Notebook on a nanobody against a Big-1 domain

The most distinctive residue of this site is a tryptophan on one strand of the target, a broad aromatic surface with serine and histidine close by. The target is a Big-1 domain-containing protein from Caldilineaceae, and the sequence used may be only one domain of it. Big-1 domains have an immunoglobulin-like fold and are known from bacterial surface proteins. The binder is a nanobody, which meets the target mostly through its three variable loops, CDR1, CDR2 and CDR3. All structures and binding effects given here were computed, not measured; they are plausible, but they remain predictions.

Target sequence: MVTIEVVGRDGRGITGADVQISWSNWTHSTGRTDRNGRVSWNVSGGAGTVYVEGSKVYDGSIWDTVRVHAG

Starting nanobody: EVQLVESGGGLVQPGGSLRLSCAASGRIDSFLEIGWYRQAPGKGRELVAGIKVAGGDTGYADSVKGRFTISRDNAKNTLYLQMNSLRPEDTAVYYCAFIPIFTGGDRDDDYTYWGQGTLVTVSS

Co-folded model of the target and the binder:
Amino acid sequence: MVTIEVVGRDGRGITGADVQISWSNWTHSTGRTDRNGRVSWNVSGGAGTVYVEGSKVYDGSIWDTVRVHAG
Amino acid sequence: EVQLVESGGGLVQPGGSLRLSCAASGRIDSFLEIGWYRQAPGKGRELVAGIKVAGGDTGYADSVKGRFTISRDNAKNTLYLQMNSLRPEDTAVYYCAFIPIFTGGDRDDDYTYWGQGTLVTVSS
């Protein structure tokens, strides 16, 4: 299971943010963060690129939980 | 909403070539990923080739690697698939697919845009 946590500059989770992961194996994960700023998928993880609200925020290994800053 | 129209399919002999086109009604450089899928009778849809738009990286199914080339023309809003050394097992309906970037939208499911498909038949 992979979780993305989206936080703002104050370190608090951002609710309702659109998150997309473009995986290196050409699959995709798409979702919106919950009230804690988290969204999860039942996937194995691996190399990928994370987008929040259409902006690239992370590129690399994605396992378990990855925290990213919005913006 | 973007509309996608595939063309270029047809009947071709083994070893032959075809070039598929996917004309988009909007800009193709604003998508997350764009690509070609195919579906043979009685089988599921499978990825053939894709472009990760931001980085420009291309990828191919193992079964077509070295024979097919994906390319795009952003000025014409068109995605291409050059298919060389065609084999009978390449026979399928070929679809272009565009995965949008989501910003502030409220959608639950798969937002992939699909074309209507173009039939490629490889037979003697």

Residues are numbered sequentially along each chain, not by an antibody scheme. The tryptophan is the target's W26. Around it lie S22, H28 and Q20, with Y51 further along, acidic D18 and E53, and basic R32 and K56. In the starting model, the binder's E33 (CDR1) hydrogen-bonded to S22 and H28 and packed against W26 and H28. The binder's K52 (CDR2) bonded to S22 and to the backbone of W23, and also lay against W26, as did L47 from the framework. L32 (CDR1) covered Q20, S22 and Y51. CDR3 ran along the remaining surface, bonding largely through its own backbone, with D106 in a salt bridge to R32.

The first round tested E33V, in CDR1. Predicted affinity fell sharply, and the starting design stayed the current lead. E33 had held S22 and H28 by hydrogen bonds while packing on W26 and H28. The model could not place V33 with confidence, so its new contacts are unknown. Valine can neither carry a charge nor hydrogen-bond through its side chain, which probably leaves the polar target residues unsatisfied.

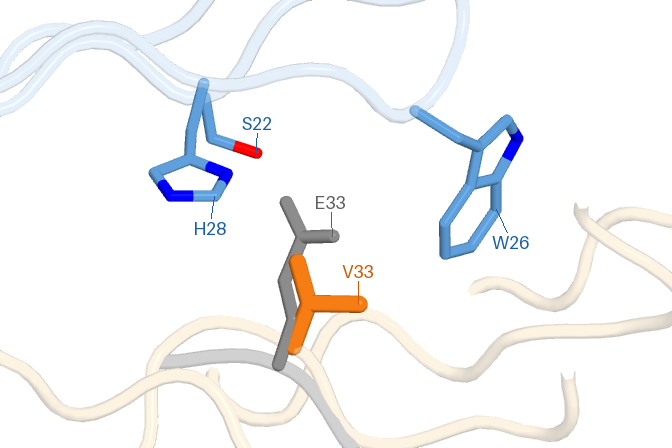
Close-up of E33V, with the old side chain in gray, the new one in orange and the target's S22, W26 and H28 in blue. Each close-up shows one of several predicted models, with close polar atoms joined by dashes; the text goes by what most predictions agree on, which may be fewer bonds.

The second round paired I101L with G104S, both in CDR3. Together they were predicted to strengthen binding, and both were carried forward in a new current lead. I101 had packed on the target's G54; L101 reached Y51 as well. At 104, the backbone had bonded to D18 and E53, and with serine only the bond to E53 remained. The added nonpolar contact with Y51 may have helped, but the two mutations were not separated, so neither can be given the credit.

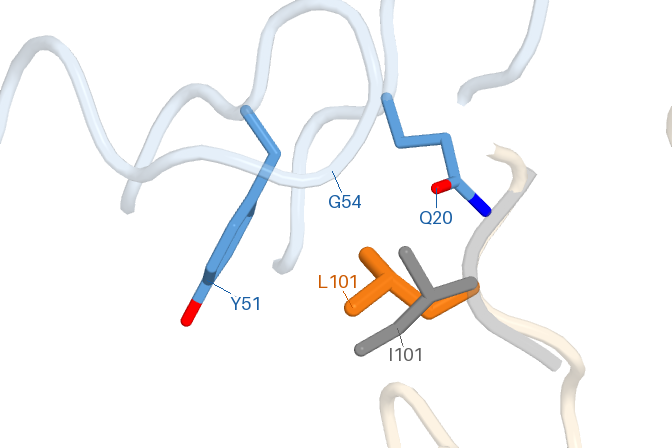
Close-up of I101L, with the target's Q20, Y51 and G54.

Next came L32N in CDR1 together with L101Q in CDR3. Predicted affinity dropped steeply, and the current lead kept both leucines. L32 had lain against Q20, S22 and Y51, and L101 against Y51 and G54. Neither replacement could be placed reliably. Both mutations swap a nonpolar side chain for a polar amide, a likely poor trade beside Y51, though the round cannot say which of them did more harm.

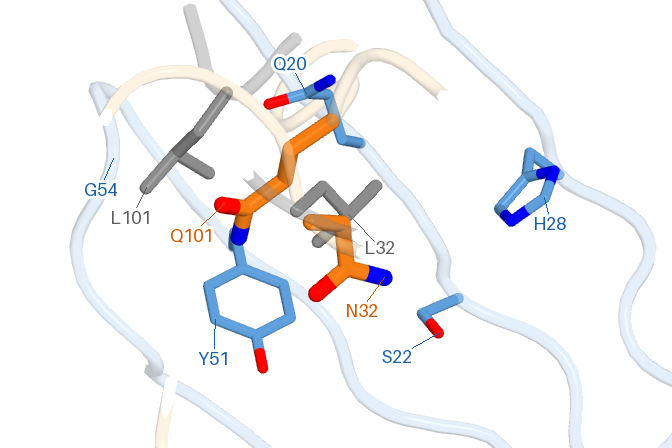
Close-up of L32N and L101Q, the variant laid onto the earlier design's pose, with the target's Q20, S22, H28, Y51 and G54.

E33V was then tried again, this time on the lead carrying L101 and S104. The mutation was again predicted to weaken binding greatly, so E33 was retained. In this lead the glutamate still bonded to S22 and H28 and packed on W26 and H28, whereas V33 once more had no trustworthy position. The altered CDR3 had not removed the apparent need for a polar, charged side chain here.

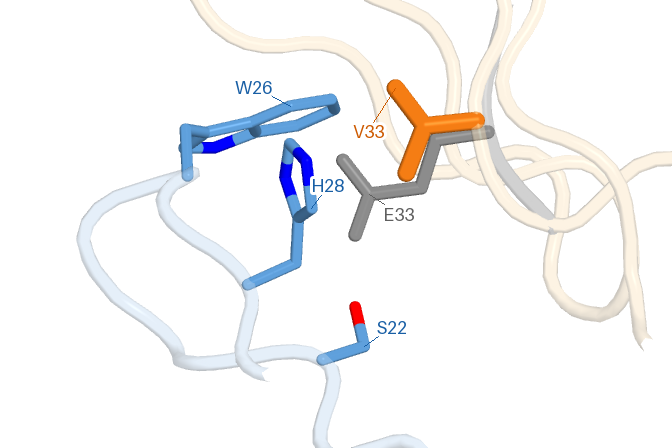
Close-up of E33V on the lead with L101 and S104, with the target's S22, W26 and H28.

The following round combined L32F in CDR1 with D110G in CDR3. A large fall in predicted affinity followed, and neither mutation was adopted. L32 had its packing on Q20, S22 and Y51 to lose, while D110 made only a slight contact with T30. The modelled placement of both new residues was too uncertain to compare. Phenylalanine is larger and more rigid than leucine and may not fit the same space, but the loss of D110 could also have contributed.

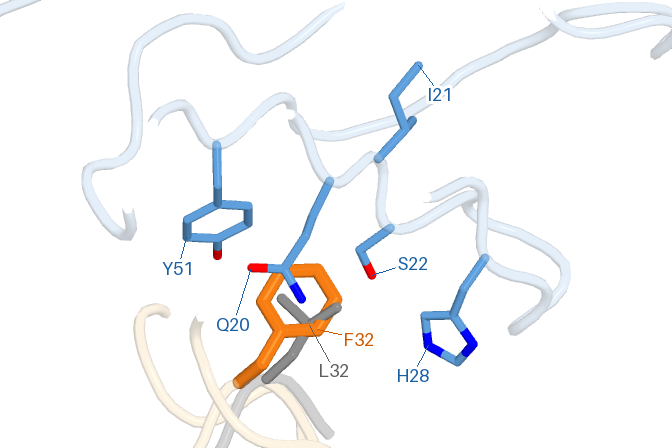
Close-up of L32F, with the target's Q20, I21, S22, H28 and Y51.

I51Q in CDR2 and D110L in CDR3 were tested together. Predicted affinity fell, and the current lead was unchanged. Residue 51 sits at the edge of the contact with W26, and it touched that tryptophan only lightly both as isoleucine and as glutamine. D110 lost its light contact with T30 when it became leucine. These small differences do not explain the result well, and the two mutations cannot be told apart.

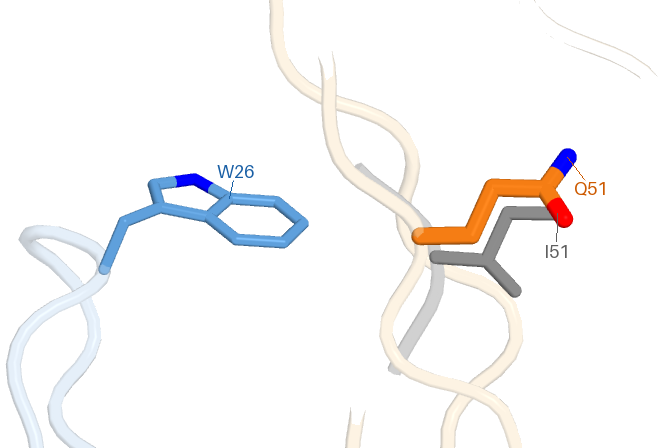
Close-up of I51Q, with the target's W26.

The next pair was F102H and D106W, both in CDR3. Predicted affinity held level, so the lead kept F102 and D106. F102 had packed on D18, Q20 and T30, with its backbone bonded to Q20 and G54. H102 kept those backbone bonds and the packing on D18 and Q20, lost T30, and gained a hydrogen bond to D18. That polar gain may have offset the lost packing. Residue 106 only grazed D18 and R32 in the current lead, before and after its change, so the salt bridge of the starting model was no longer there to lose.

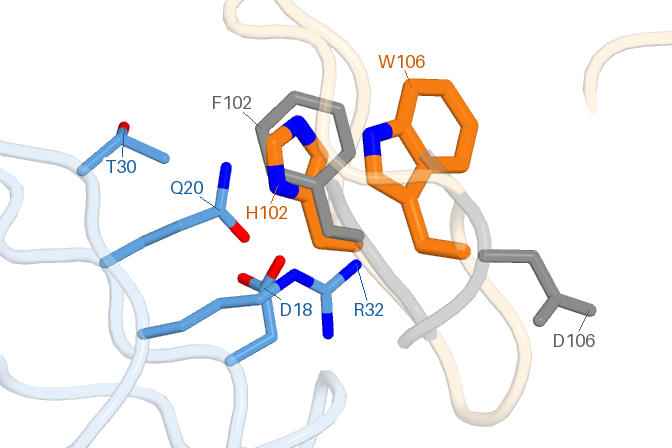
Close-up of F102H and D106W, with the target's D18, Q20, T30 and R32.

A54G in CDR2 was joined with D109R in CDR3. The pair was predicted to weaken binding, and the current lead stood. A54 touched Y51 lightly; G54 of the binder touched both Y51 and K56, but no more firmly. Residue 109 had no lasting contact with the target as either aspartate or arginine. Glycine makes the backbone more flexible, which may have cost something, yet the contacts leave the fall largely unexplained and the blame unassigned.

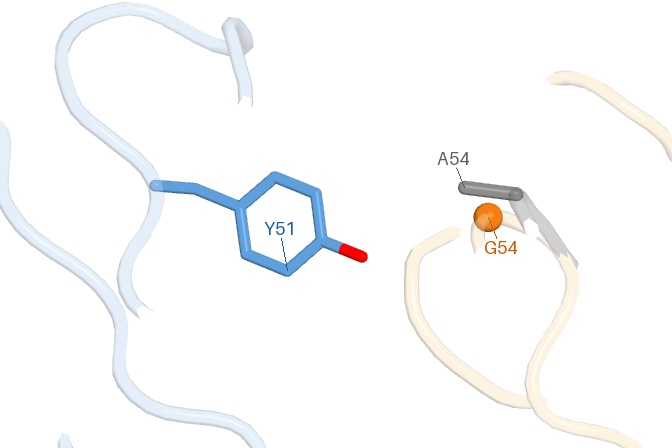
Close-up of A54G, with the target's Y51.

K52R, in CDR2, was tried alone. Predicted affinity fell, and lysine stayed. K52 had bonded to S22 and to the backbone of W23 while packing on W26. R52 kept its contacts with W23 and W26 but gave up the bond to S22, and the neighbouring L32 lost its packing on S22 too. Both residues are positively charged, so charge alone was evidently not enough; arginine's larger, differently shaped end group probably suits this spot less well.

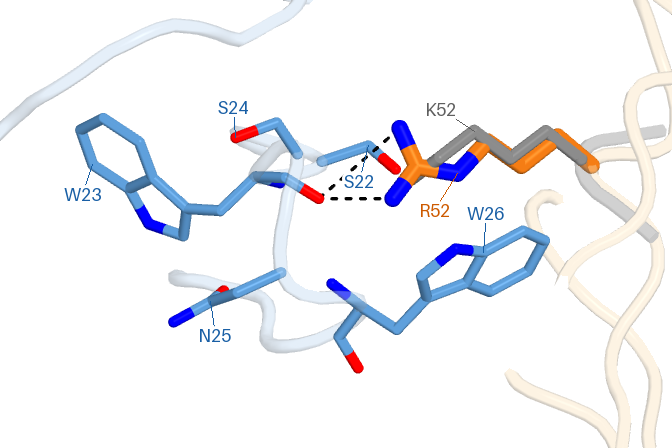
Close-up of K52R, with the target's S22, W23, S24, N25 and W26.

G50F placed a large aromatic side chain in CDR2, at a position that only brushed W26. The mutation brought a severe drop in predicted affinity, and G50 was kept. An aromatic residue near a tryptophan can look attractive on paper, but the model found no dependable position for F50. Glycine has no side chain, so the likeliest trouble is bulk where there was little room for it.

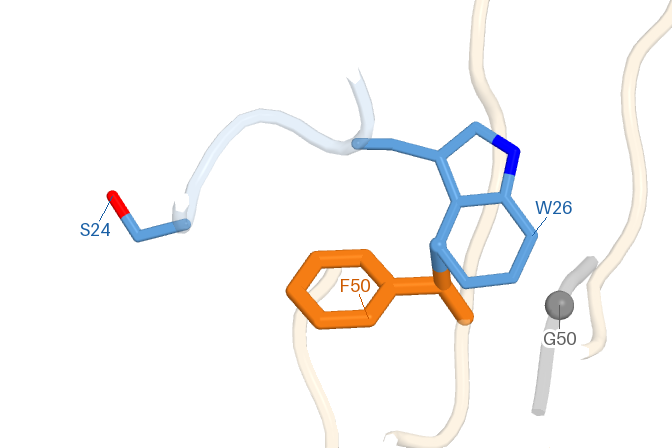
Close-up of G50F, with the target's S24 and W26.

L32F returned in the next round, now with D106N in CDR3. Binding was predicted to weaken greatly, and the lead retained L32 and D106. The leucine's packing on Q20, S22 and Y51 was again replaced by a residue the model could not settle, and N106 was equally uncertain. D106 had made only slight contact with D18 and R32. The rigid ring at 32 remains a plausible cause, but L32F had still not been tested by itself.

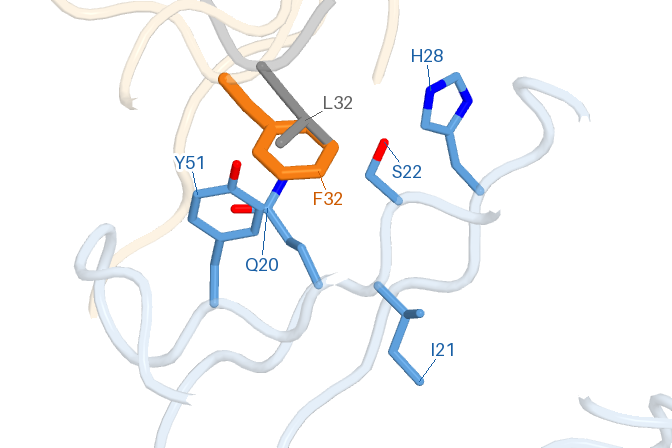
Close-up of L32F in the round with D106N, with the target's Q20, I21, S22, H28 and Y51.

E33V was then combined with L101I, which restored the starting residue at 101. Predicted affinity fell heavily, and neither mutation was carried forward. E33's bonds to S22 and H28, and L101's packing on Y51 and G54, gave way to positions that could not be modelled with confidence. The result matches the earlier rounds in which E33V stood alone, so the missing glutamate could account for much of it. What L101I added is unknown.

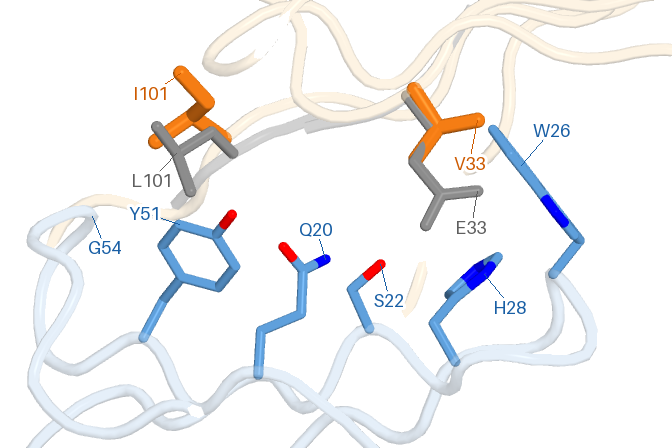
Close-up of E33V and L101I, with the target's Q20, S22, W26, H28, Y51 and G54.

L32S in CDR1 was paired with D109W in CDR3. Predicted affinity declined, and the current lead held. S32 formed a hydrogen bond to Q20 and still packed on Y51, but no longer covered S22. Elsewhere, S104 gained a bond to E53, while the backbone of F102 lost its bond to Q20. W109, like D109, had no steady contact. Serine's small side chain offers less nonpolar surface than leucine, which may outweigh its new bond, though D109W cannot be excluded as a cause.

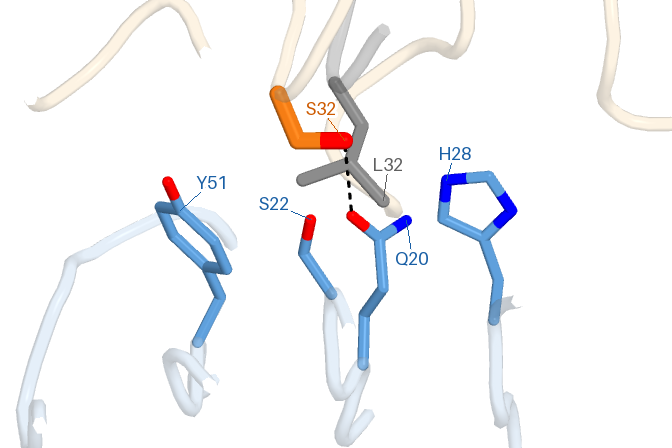
Close-up of L32S, with the target's Q20, S22, H28 and Y51.

G50L put a smaller nonpolar side chain than phenylalanine at the same CDR2 position. Predicted affinity still fell, and glycine remained in the lead. L50 did pack on W26, where G50 had only brushed it. In exchange, L47 lost its own packing on W26 and K52 lost its bond to S22. The new side chain appears to have taken space that its neighbours were using.

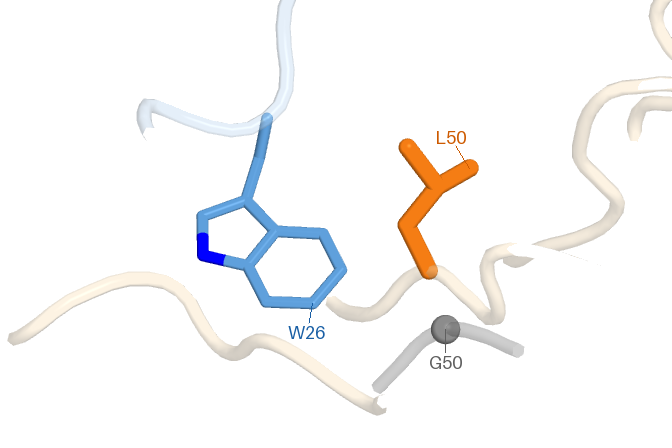
Close-up of G50L, with the target's W26.

P100M, near the start of the CDR3 contact, was a single change. It was predicted to weaken binding severely, so P100 was kept. The listed contact was the same before and after, a hydrogen bond from the binder's backbone to Q20, and so does not explain the size of the loss. Proline restricts the backbone more than methionine does, and a looser loop is one possible reason.

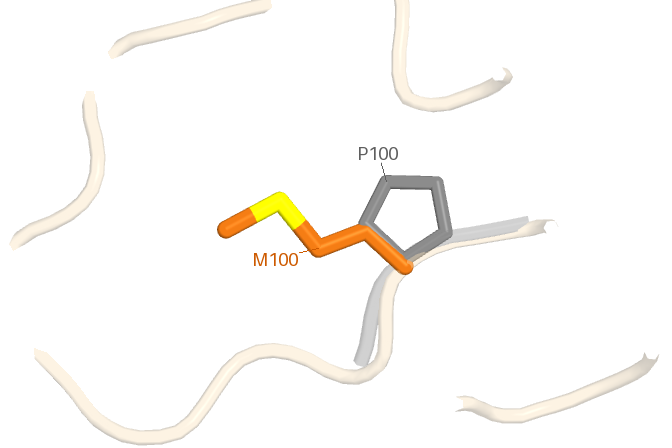
Close-up of P100M, with no target residue close enough to be drawn.

L32P was tested alone in CDR1. Predicted affinity dropped sharply, and the leucine stayed. P32 still packed on Y51 but lost Q20 and S22. In CDR3, F102 gained packing on the target's G31 and lost a backbone bond with G54, while the backbone of S104 gained a bond to D18. Those gains evidently did not compensate. Proline is short and constrains the backbone, both of which may hinder it here.

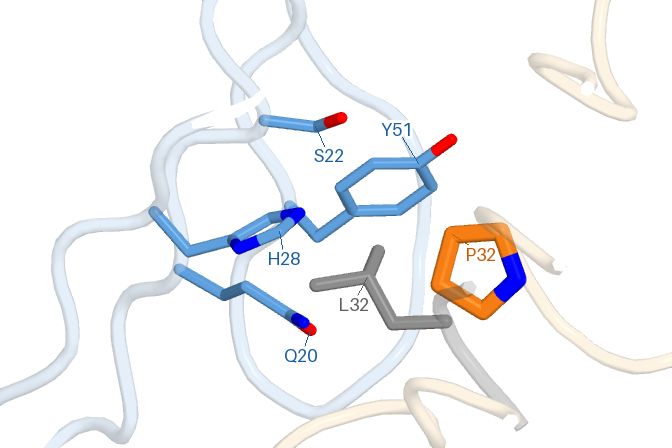
Close-up of L32P, with the target's Q20, S22, H28 and Y51.

A54E lengthened the side chain at CDR2 position 54 and gave it a negative charge. Predicted affinity rose, and E54 joined L101 and S104 in the new current lead. Alanine had made only light contact with Y51; the glutamate packed against it. The longer side chain probably covers more of the tyrosine. The target's basic K56 is also near, but no salt bridge was modelled, so a benefit from charge remains only a possibility.

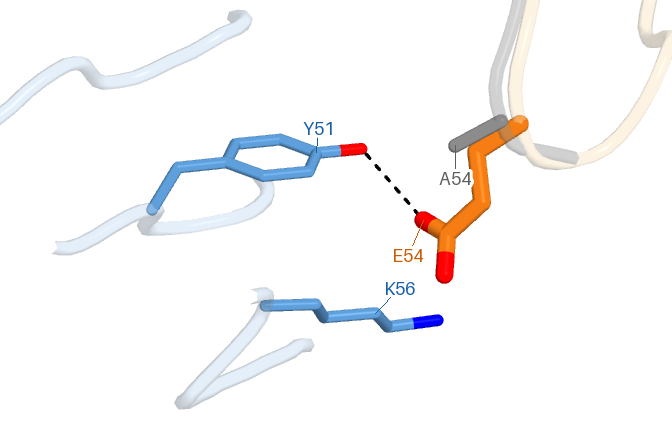
Close-up of A54E, with the target's Y51 and K56.

L32M, the next change in CDR1, was made alone on that lead. It was predicted to strengthen binding, and M32 was carried forward. L32 had packed on Q20, S22 and Y51; M32 kept all of these and added H28. Methionine is nonpolar like leucine but longer and unbranched, and its flexibility probably lets it reach the histidine without giving up the rest.

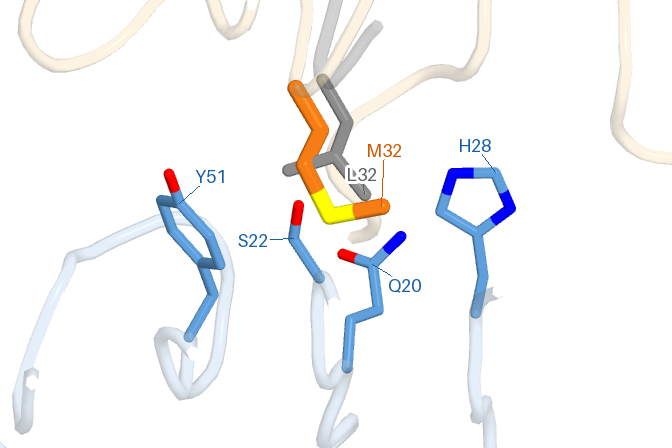
Close-up of L32M, with the target's Q20, S22, H28 and Y51.

That was the last round, and its lead is the overall best design. It carries L32M, A54E, I101L and G104S, and its predicted affinity is far above that of the starting nanobody. The modelled interface is held with moderate confidence.

Final nanobody: EVQLVESGGGLVQPGGSLRLSCAASGRIDSFMEIGWYRQAPGKGRELVAGIKVEGGDTGYADSVKGRFTISRDNAKNTLYLQMNSLRPEDTAVYYCAFIPLFTSGDRDDDYTYWGQGTLVTVSS

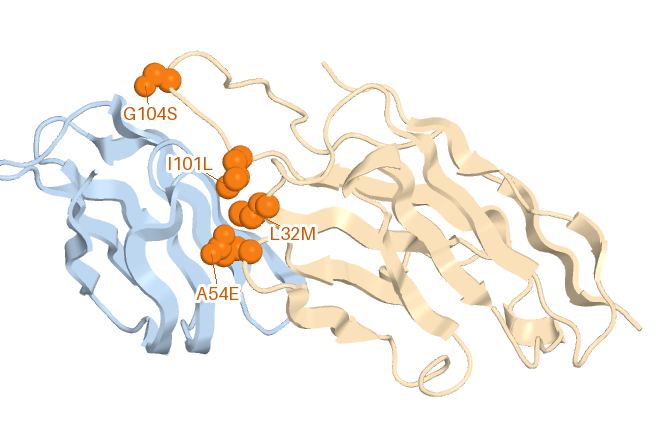
The whole final complex, with the target in pale blue, the binder in pale orange and the side chains that differ from the start shown as orange spheres.

Taken together, the predictions favor a binder that sets a polar, charged group among S22, H28 and W26 and surrounds it with close nonpolar packing. At 33 they favor glutamate; valine, the only alternative tried, failed in the model every time, including twice alone. At 52 they favor lysine over arginine, apparently for its bond to S22 as well as its contacts with W23 and W26. Position 50 should stay glycine, since both larger side chains tried there lowered predicted affinity.

Position 32 wants a flexible, nonpolar side chain, with methionine predicted better than leucine. Proline is best avoided. Asparagine, serine and phenylalanine also look unfavorable, but each was tested only alongside another change. At 54, glutamate is favored over alanine, probably because it covers Y51; glycine fared poorly only as part of a pair.

In CDR3, proline at 100 is worth keeping, even though the contacts do not show why. Leucine at 101 and serine at 104 are favored as a pair, with their separate shares unknown. Position 102 may tolerate histidine in place of phenylalanine, as that change, made with D106W, left predicted affinity level. The changes at 51, 106, 109 and 110 were never isolated, so they support no firm rule. L47 and I99, which pack on W26 and H28, were never varied, and keeping them is simply the cautious choice.